The starting design is an 84-residue minibinder that lies with two helices against a mostly helical face of its target, a PWI domain-containing protein from rosids, represented here by what may be a single domain.

Target sequence: MESDDSLKTWVSDKLMSLLGYSQPTVVQYMIRLSKQVISPAHLVGKLVEFGISSMDTHAFAEEIYSRVPRRSSGINQYQKQEREAAMLERK

Starting binder: NSAAEEEEAEEEEFARMIREYAEEQERKLNAGKLTTEKGARRVLLDLMMMEDFLEHAGGGMRRLLRRVRRLIRRVRRALRRILQ

The predicted pose of the binder on its target:
């Protein structure tokens, strides 16, 4: 089973490839984000919002999504907050 | 319950990590050490991701989150001036 340190190292290496740099706070953010998105496509959308769109972005999103352990829960904070924001914006 | 308390503790720890990063970047800005466009763009990207976390956090540490959000916005404004 992959340890937390091993996952952080892998993410750091991938961010270096995607961005040309890596730093621990962003590594931890990506792991948290990937646990909370509902699909790899959702993660790609978030990355594109940050301006991270390269040939490798989709592959990264699919790979990290598959590597992170997930808890099956009804609704997460991203899903809940995104729905609430969309409802307010549409009015 | 114990799981919710652990998640709040993890969110607090991460928010403090974000604060430390943003404070360091502000010190660099004030000292004139964030002078390259590439360096400023990297910090701006980092802060955008950190702000996303703060918007989606569970909300257990509202005073800390407000302070950190204000700090991030201040540093982002300074960075955008460098990038114009």

Nothing here is measured experimentally: structures and binding effects alike are computed predictions.

On binder helix 1, E7 and E11 form salt bridges with target R32. Binder F14 rests against target T25, Q28, Y29 and R32, while binder M17 and Y21 cover the target stretch from Q23 to T25. On helix 2, binder R42 and D46 make hydrogen bonds to the target loop carrying G20, Y21 and Q23. Binder L45, M48 and M49 gather around target F50, binder D52 pairs with target K46, and binder F53 leans on target Y29 and R32. Each design is built from and compared with the best so far, called the reference.

It is through F14L that the binder is first modified, and its predicted affinity rises. Leucine keeps the contacts with target Q28, Y29 and R32 but gives up target T25, and binder E10 gains a salt bridge to target K35. A smaller hydrophobic group may fit this helix surface more comfortably than a rigid ring. This design becomes the reference.

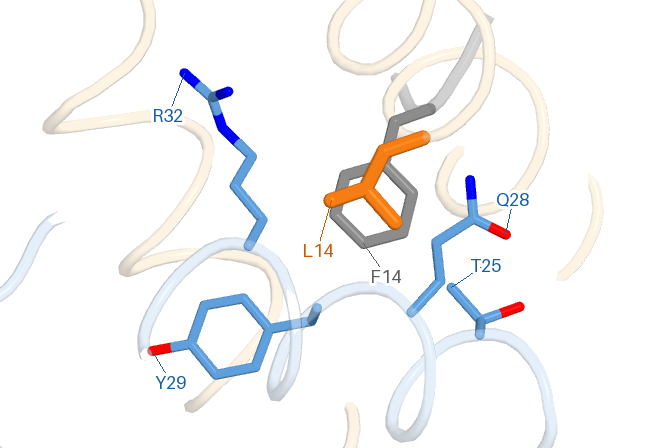
Binder F14->L beside target T25, Q28, Y29 and R32, with the old side chain gray, the new one orange and target residues blue. Here and below, any dashes link polar atoms that lie close in one sampled model; only those that persist from model to model count as bonds in the text.

If L14->E is introduced, binding is predicted to weaken sharply. Glutamate still meets target Q28 and makes a hydrogen bond to the backbone of target Y29, but leucine's packing against target Y29 and R32 disappears. The new bond probably cannot repay the cost of partly burying a charge.

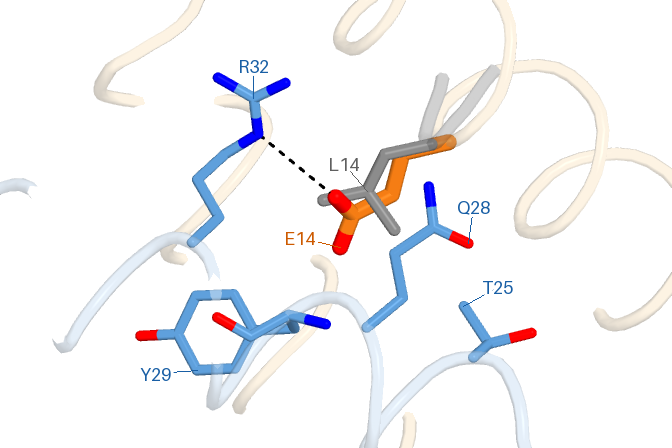
Binder L14->E with target T25, Q28, Y29 and R32.

The binder with L45->W is expected to bind far less avidly than the reference. Leucine sits against target L19 and F50; tryptophan also reaches target Y21 and I52 and bonds to the F50 backbone. However, binder R42 loses its backbone hydrogen bond to target Y21, and binder D52 its packing against target Y29. The bulky ring may gain its contacts by displacing the rest of the helix.

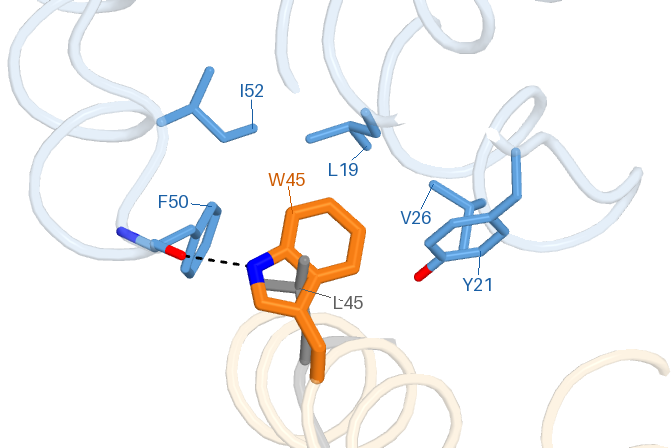
Binder L45->W among target L19, Y21, F50 and I52.

In silico, D46->E should leave affinity about the same. The longer acid still lies against target Y21, Q23 and V26, although its hydrogen bond to target Y21 goes, as do those from binder R42 to the target loop. Filling this site with an acid may matter more than the exact bonds. Aspartate stays.

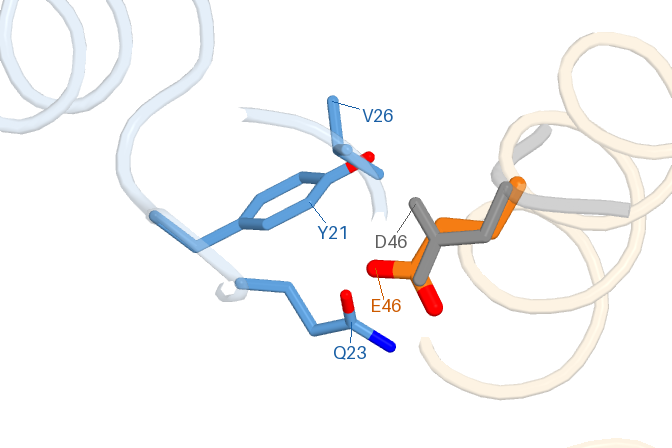
Binder D46->E with target Y21, Q23 and V26.

The binder bearing A3->S/Y21->Q/R42->M is modelled to engage the target much less tightly than the reference does. Methionine still touches target Y21 but lacks arginine's hydrogen bonds to target G20 and Y21. The new glutamine adds a hydrogen bond to target Q23, and serine loses alanine's faint contact with target R71. A loosened hold on the loop is plausible, but the mutations cannot be judged separately.

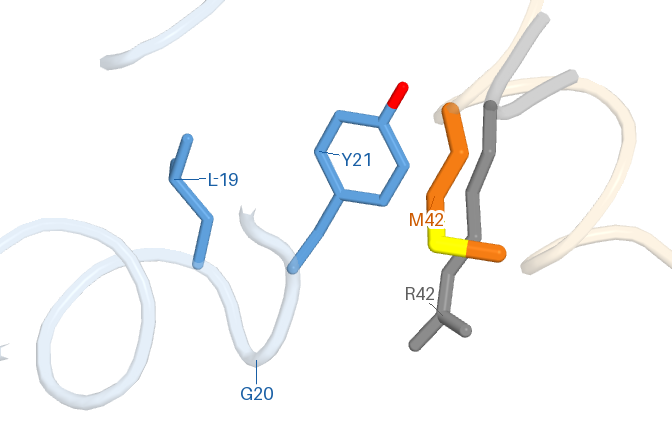
Binder R42->M beside target L19, G20 and Y21.

Under F53->V, predicted affinity moves steeply downward. Phenylalanine spans target Y29 and R32, whereas valine reaches only Y29. An aromatic ring offers a broad face to both tyrosine and arginine, which a short branched side chain probably cannot replace.

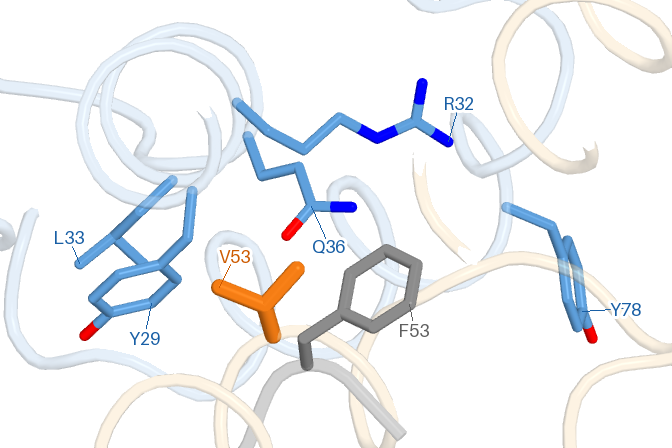
Binder F53->V with target Y29, R32, L33, Q36 and Y78.

With I18->L as the modification, computed affinity holds about steady. Both isomers merely graze target T25, so the shifted branch changes little directly. Binder M17 picks up target P24 and binder M49 picks up target M30, without evident benefit, and the reference stands.

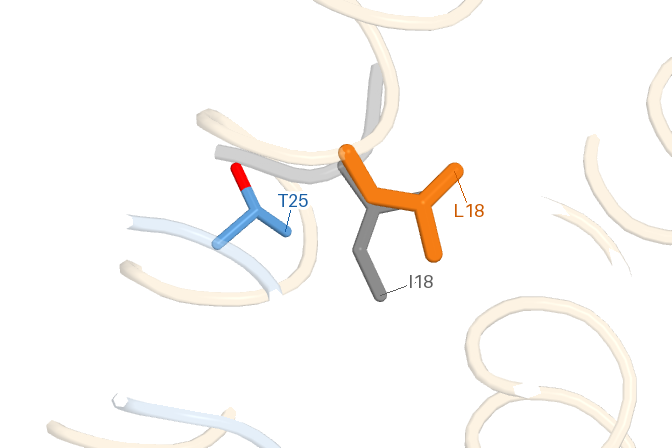
Binder I18->L near target T25.

If A3->I/Y21->I/D46->M is introduced, binding is expected to weaken greatly. Methionine retains only target V26, abandoning aspartate's contacts with target Y21 and Q23. Binder position 21 also leaves target Q23, shifting to T25, and position 3 has no lasting contact. The target loop thus loses polar partners, a likely cost, though no single mutation can be blamed.

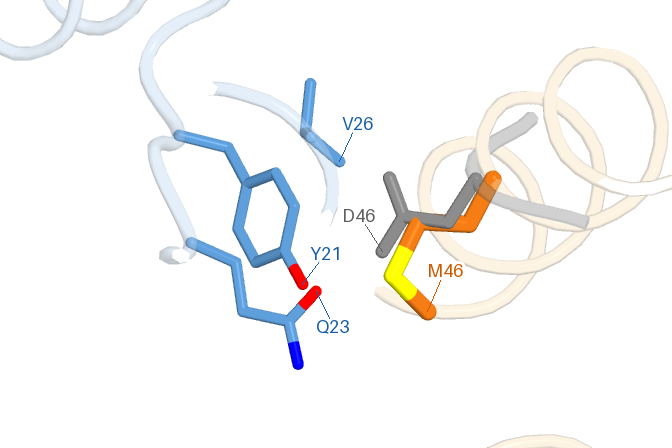
Binder D46->M with target Y21, Q23 and V26.

The binder with E11->K/M17->Q/M49->Y is predicted to bind far less avidly than the reference. Beforehand, binder E11 pairs with target R32, binder M17 lies on target T25 and Q28, and binder M49 nestles among target V26, Y29 and F50. The variant cannot be placed reliably, so its contacts are unknown. Repulsion between lysine and arginine, or crowding by the new tyrosine, is only conjecture.

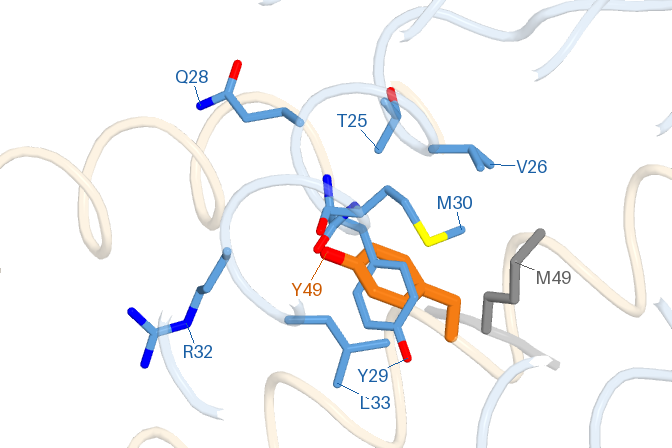
Binder M49->Y, laid onto the earlier design's pose, near target T25, V26, Y29 and M30.

In silico, I18->V should raise affinity for the target. Valine, like isoleucine, only brushes target T25. Binder M17 gains target P24, while binder E7, D52 and H56 lose polar links to target R32, Y78 and Q81, respectively. These contacts do not explain the gain. The mutation joins F14->L in the new reference.

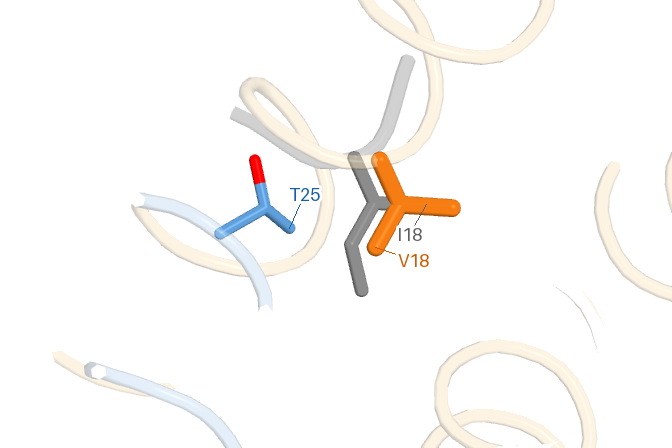
Binder I18->V near target T25.

The binder bearing L14->V/M48->I/G58->H is computed to engage the target less tightly than the reference does. Where leucine sits firmly against target Q28 and Y29, valine only skims target T25 and Q28. Isoleucine loosens the contact with target F50, and histidine adds only glancing contact with target R32 and Q77. Thinner hydrophobic packing may be responsible, though the effects are entangled.

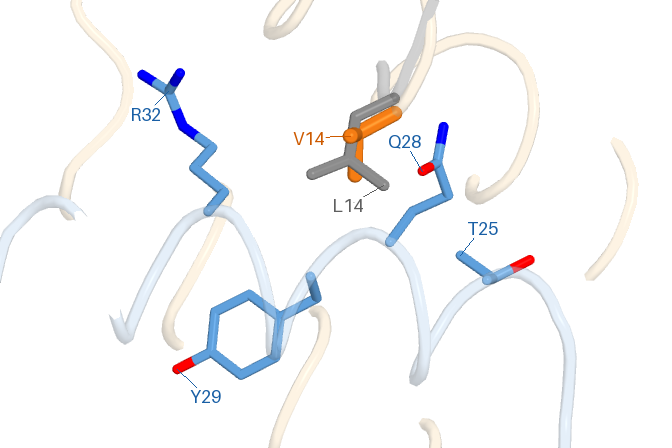
Binder L14->V with target T25, Q28, Y29 and R32.

Under D52->H, modelled affinity moves downward. Histidine preserves aspartate's hydrogen bond to target Y29 and its packing against target Y29 and F50, but the salt bridge to target K46 is gone. With the other contacts intact, the negative charge appears to be what histidine fails to supply.

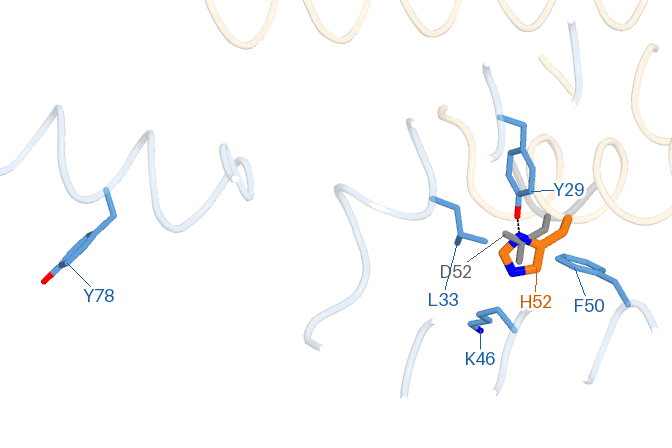
Binder D52->H among target Y29, K46, F50 and Y78.

When the binder is modified through M48->L, its predicted affinity holds roughly steady. Leucine covers target F50 as methionine does, suggesting that either aliphatic side chain suits this ring. Binder D52 and H56 regain hydrogen bonds to target Y78 and Q81 to no clear advantage, and the mutation is not kept.

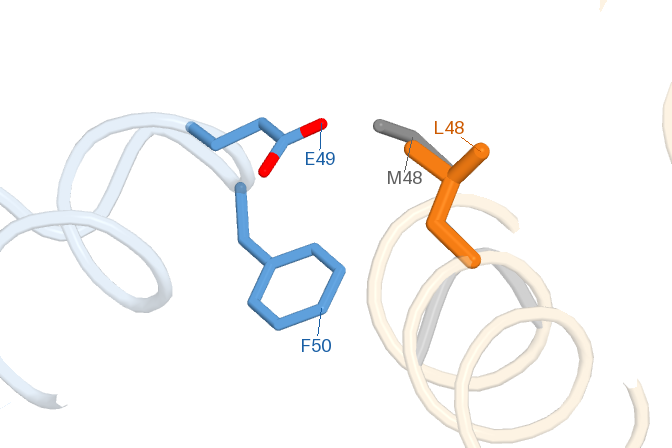
Binder M48->L beside target E49 and F50.

If A3->P/M48->I/H56->N is introduced, binding is predicted to improve. Isoleucine here maintains methionine's packing against target F50. Proline drops alanine's marginal contact with target R71, and asparagine keeps histidine's light touch on target R32 and K46 while leaving Y78 and Q81. The contacts offer no clear cause, and no mutation can take sole credit. All three enter the reference.

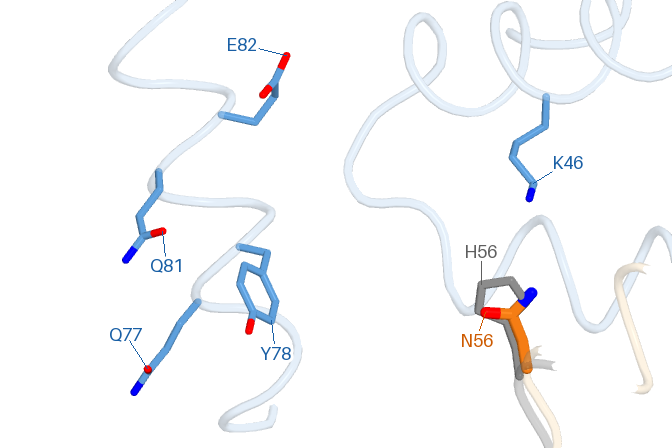
Binder H56->N with target K46, Q77, Y78 and Q81.

The binder with D52->R is expected to bind much less avidly than the reference. Arginine still touches target F50 but loses both the salt bridge to target K46 and the contacts with target Y29. Binder L45 and I48 also come away from target I52 and F50, respectively. A long positive side chain near a lysine probably pushes this part of the interface apart.

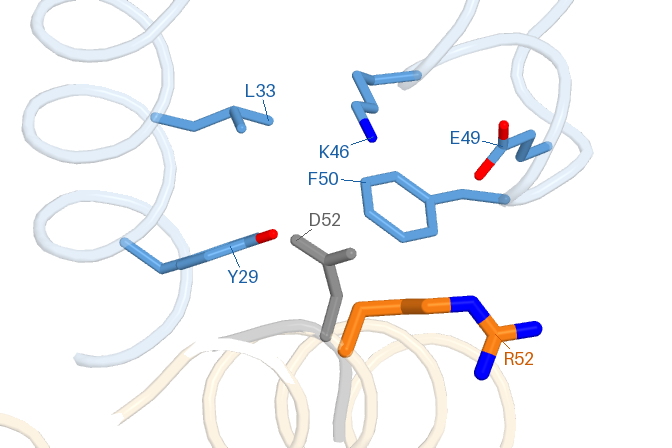
Binder D52->R among target Y29, K46, E49 and F50.

In silico, F53->V on the present reference should lower affinity greatly. Once again, valine keeps target Y29 and loses target R32. This time no other contact changes, which strengthens the inference that the ring's reach across both residues matters.

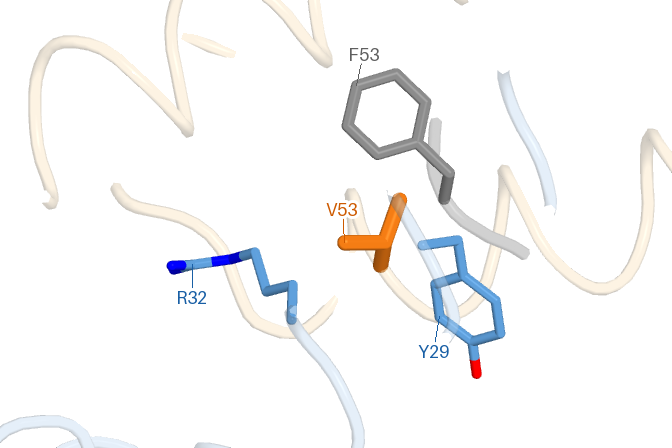
Binder F53->V with target Y29 and R32.

The binder bearing E11->S is predicted to engage the target about as tightly as the reference does. A hydrogen bond to target R32 replaces the salt bridge, while binder M17 and M49 lose target Q28 and Y29, respectively. A neutral polar partner seems sufficient at this position, although the reference keeps glutamate.

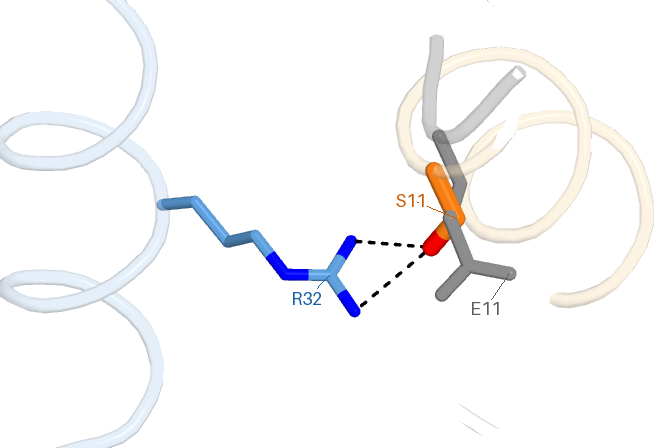
Binder E11->S beside target R32.

Under D52->F, computed affinity drops sharply. No trustworthy arrangement of the complex emerges, so the new contacts cannot be described. Phenylalanine can reproduce neither aspartate's salt bridge to target K46 nor its hydrogen bond to target Y29, and its bulk may add to the penalty.

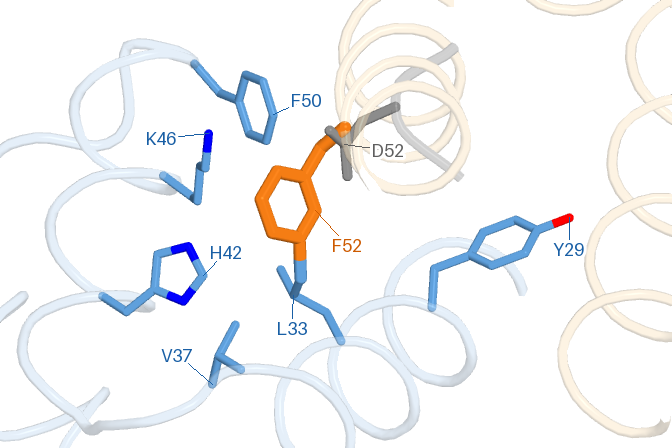
Binder D52->F with target Y29, L33, K46 and F50.

With the binder modified through E13->N, predicted affinity stays about level. Both side chains make only fleeting contact with target Q28, so the charge probably contributes little at this edge. The mutation is not carried forward.

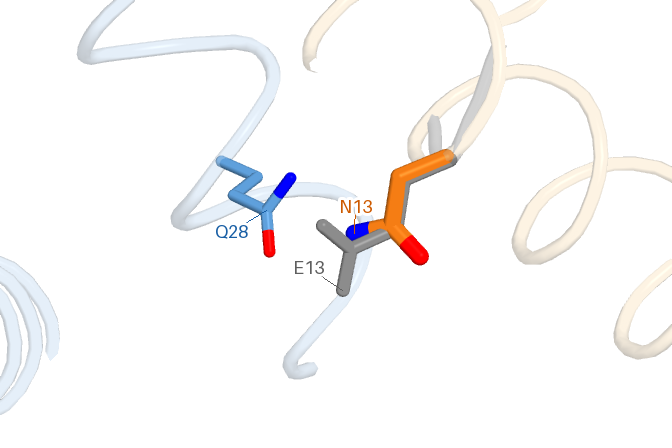
Binder E13->N near target Q28.

The best design overall carries A3->P/F14->L/I18->V/M48->I/H56->N. It is predicted to bind far better than the starting design, and its interface is modelled with confidence.

Final binder: NSPAEEEEAEEEELARMVREYAEEQERKLNAGKLTTEKGARRVLLDLIMMEDFLENAGGGMRRLLRRVRRLIRRVRRALRRILQ

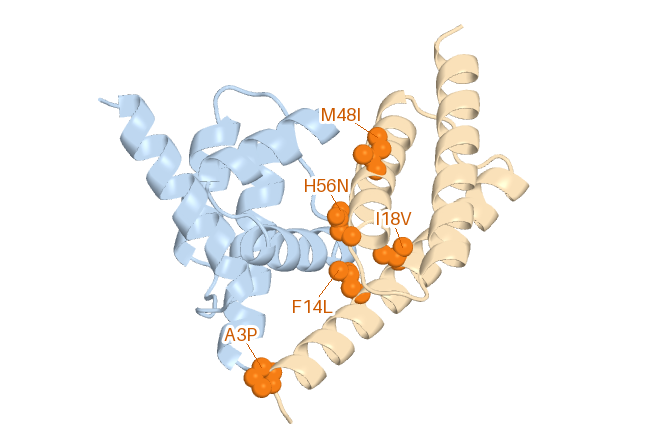
The whole final complex, with the target pale blue, the binder pale orange and side chains that differ from the start as orange spheres.

The predictions favor a binder that surrounds target Y29 and F50 with well-sized hydrophobic groups and answers target K46 with an acid. The clearest preferences on the binder are aspartate at 52, phenylalanine at 53 to span target Y29 and R32, and leucine at 14 against target Q28 and Y29. Around target F50, they favor leucine over tryptophan at binder position 45 and accept methionine, leucine or isoleucine at 48. Binder M49 sits in the same patch, though it is never changed alone. Valine is preferred at binder position 18 for reasons the contacts leave open.

Facing the target loop from G20 to Q23, the favored designs keep binder Y21, R42 and an acid at 46, a lesson drawn mostly from combined mutations. Binder positions 11 and 13 tolerate the neutral polar residues tried. What the predictions disfavor is an acid at binder position 14, great bulk at 45, a short side chain at 53, and a larger neutral or positive residue in place of the aspartate at 52.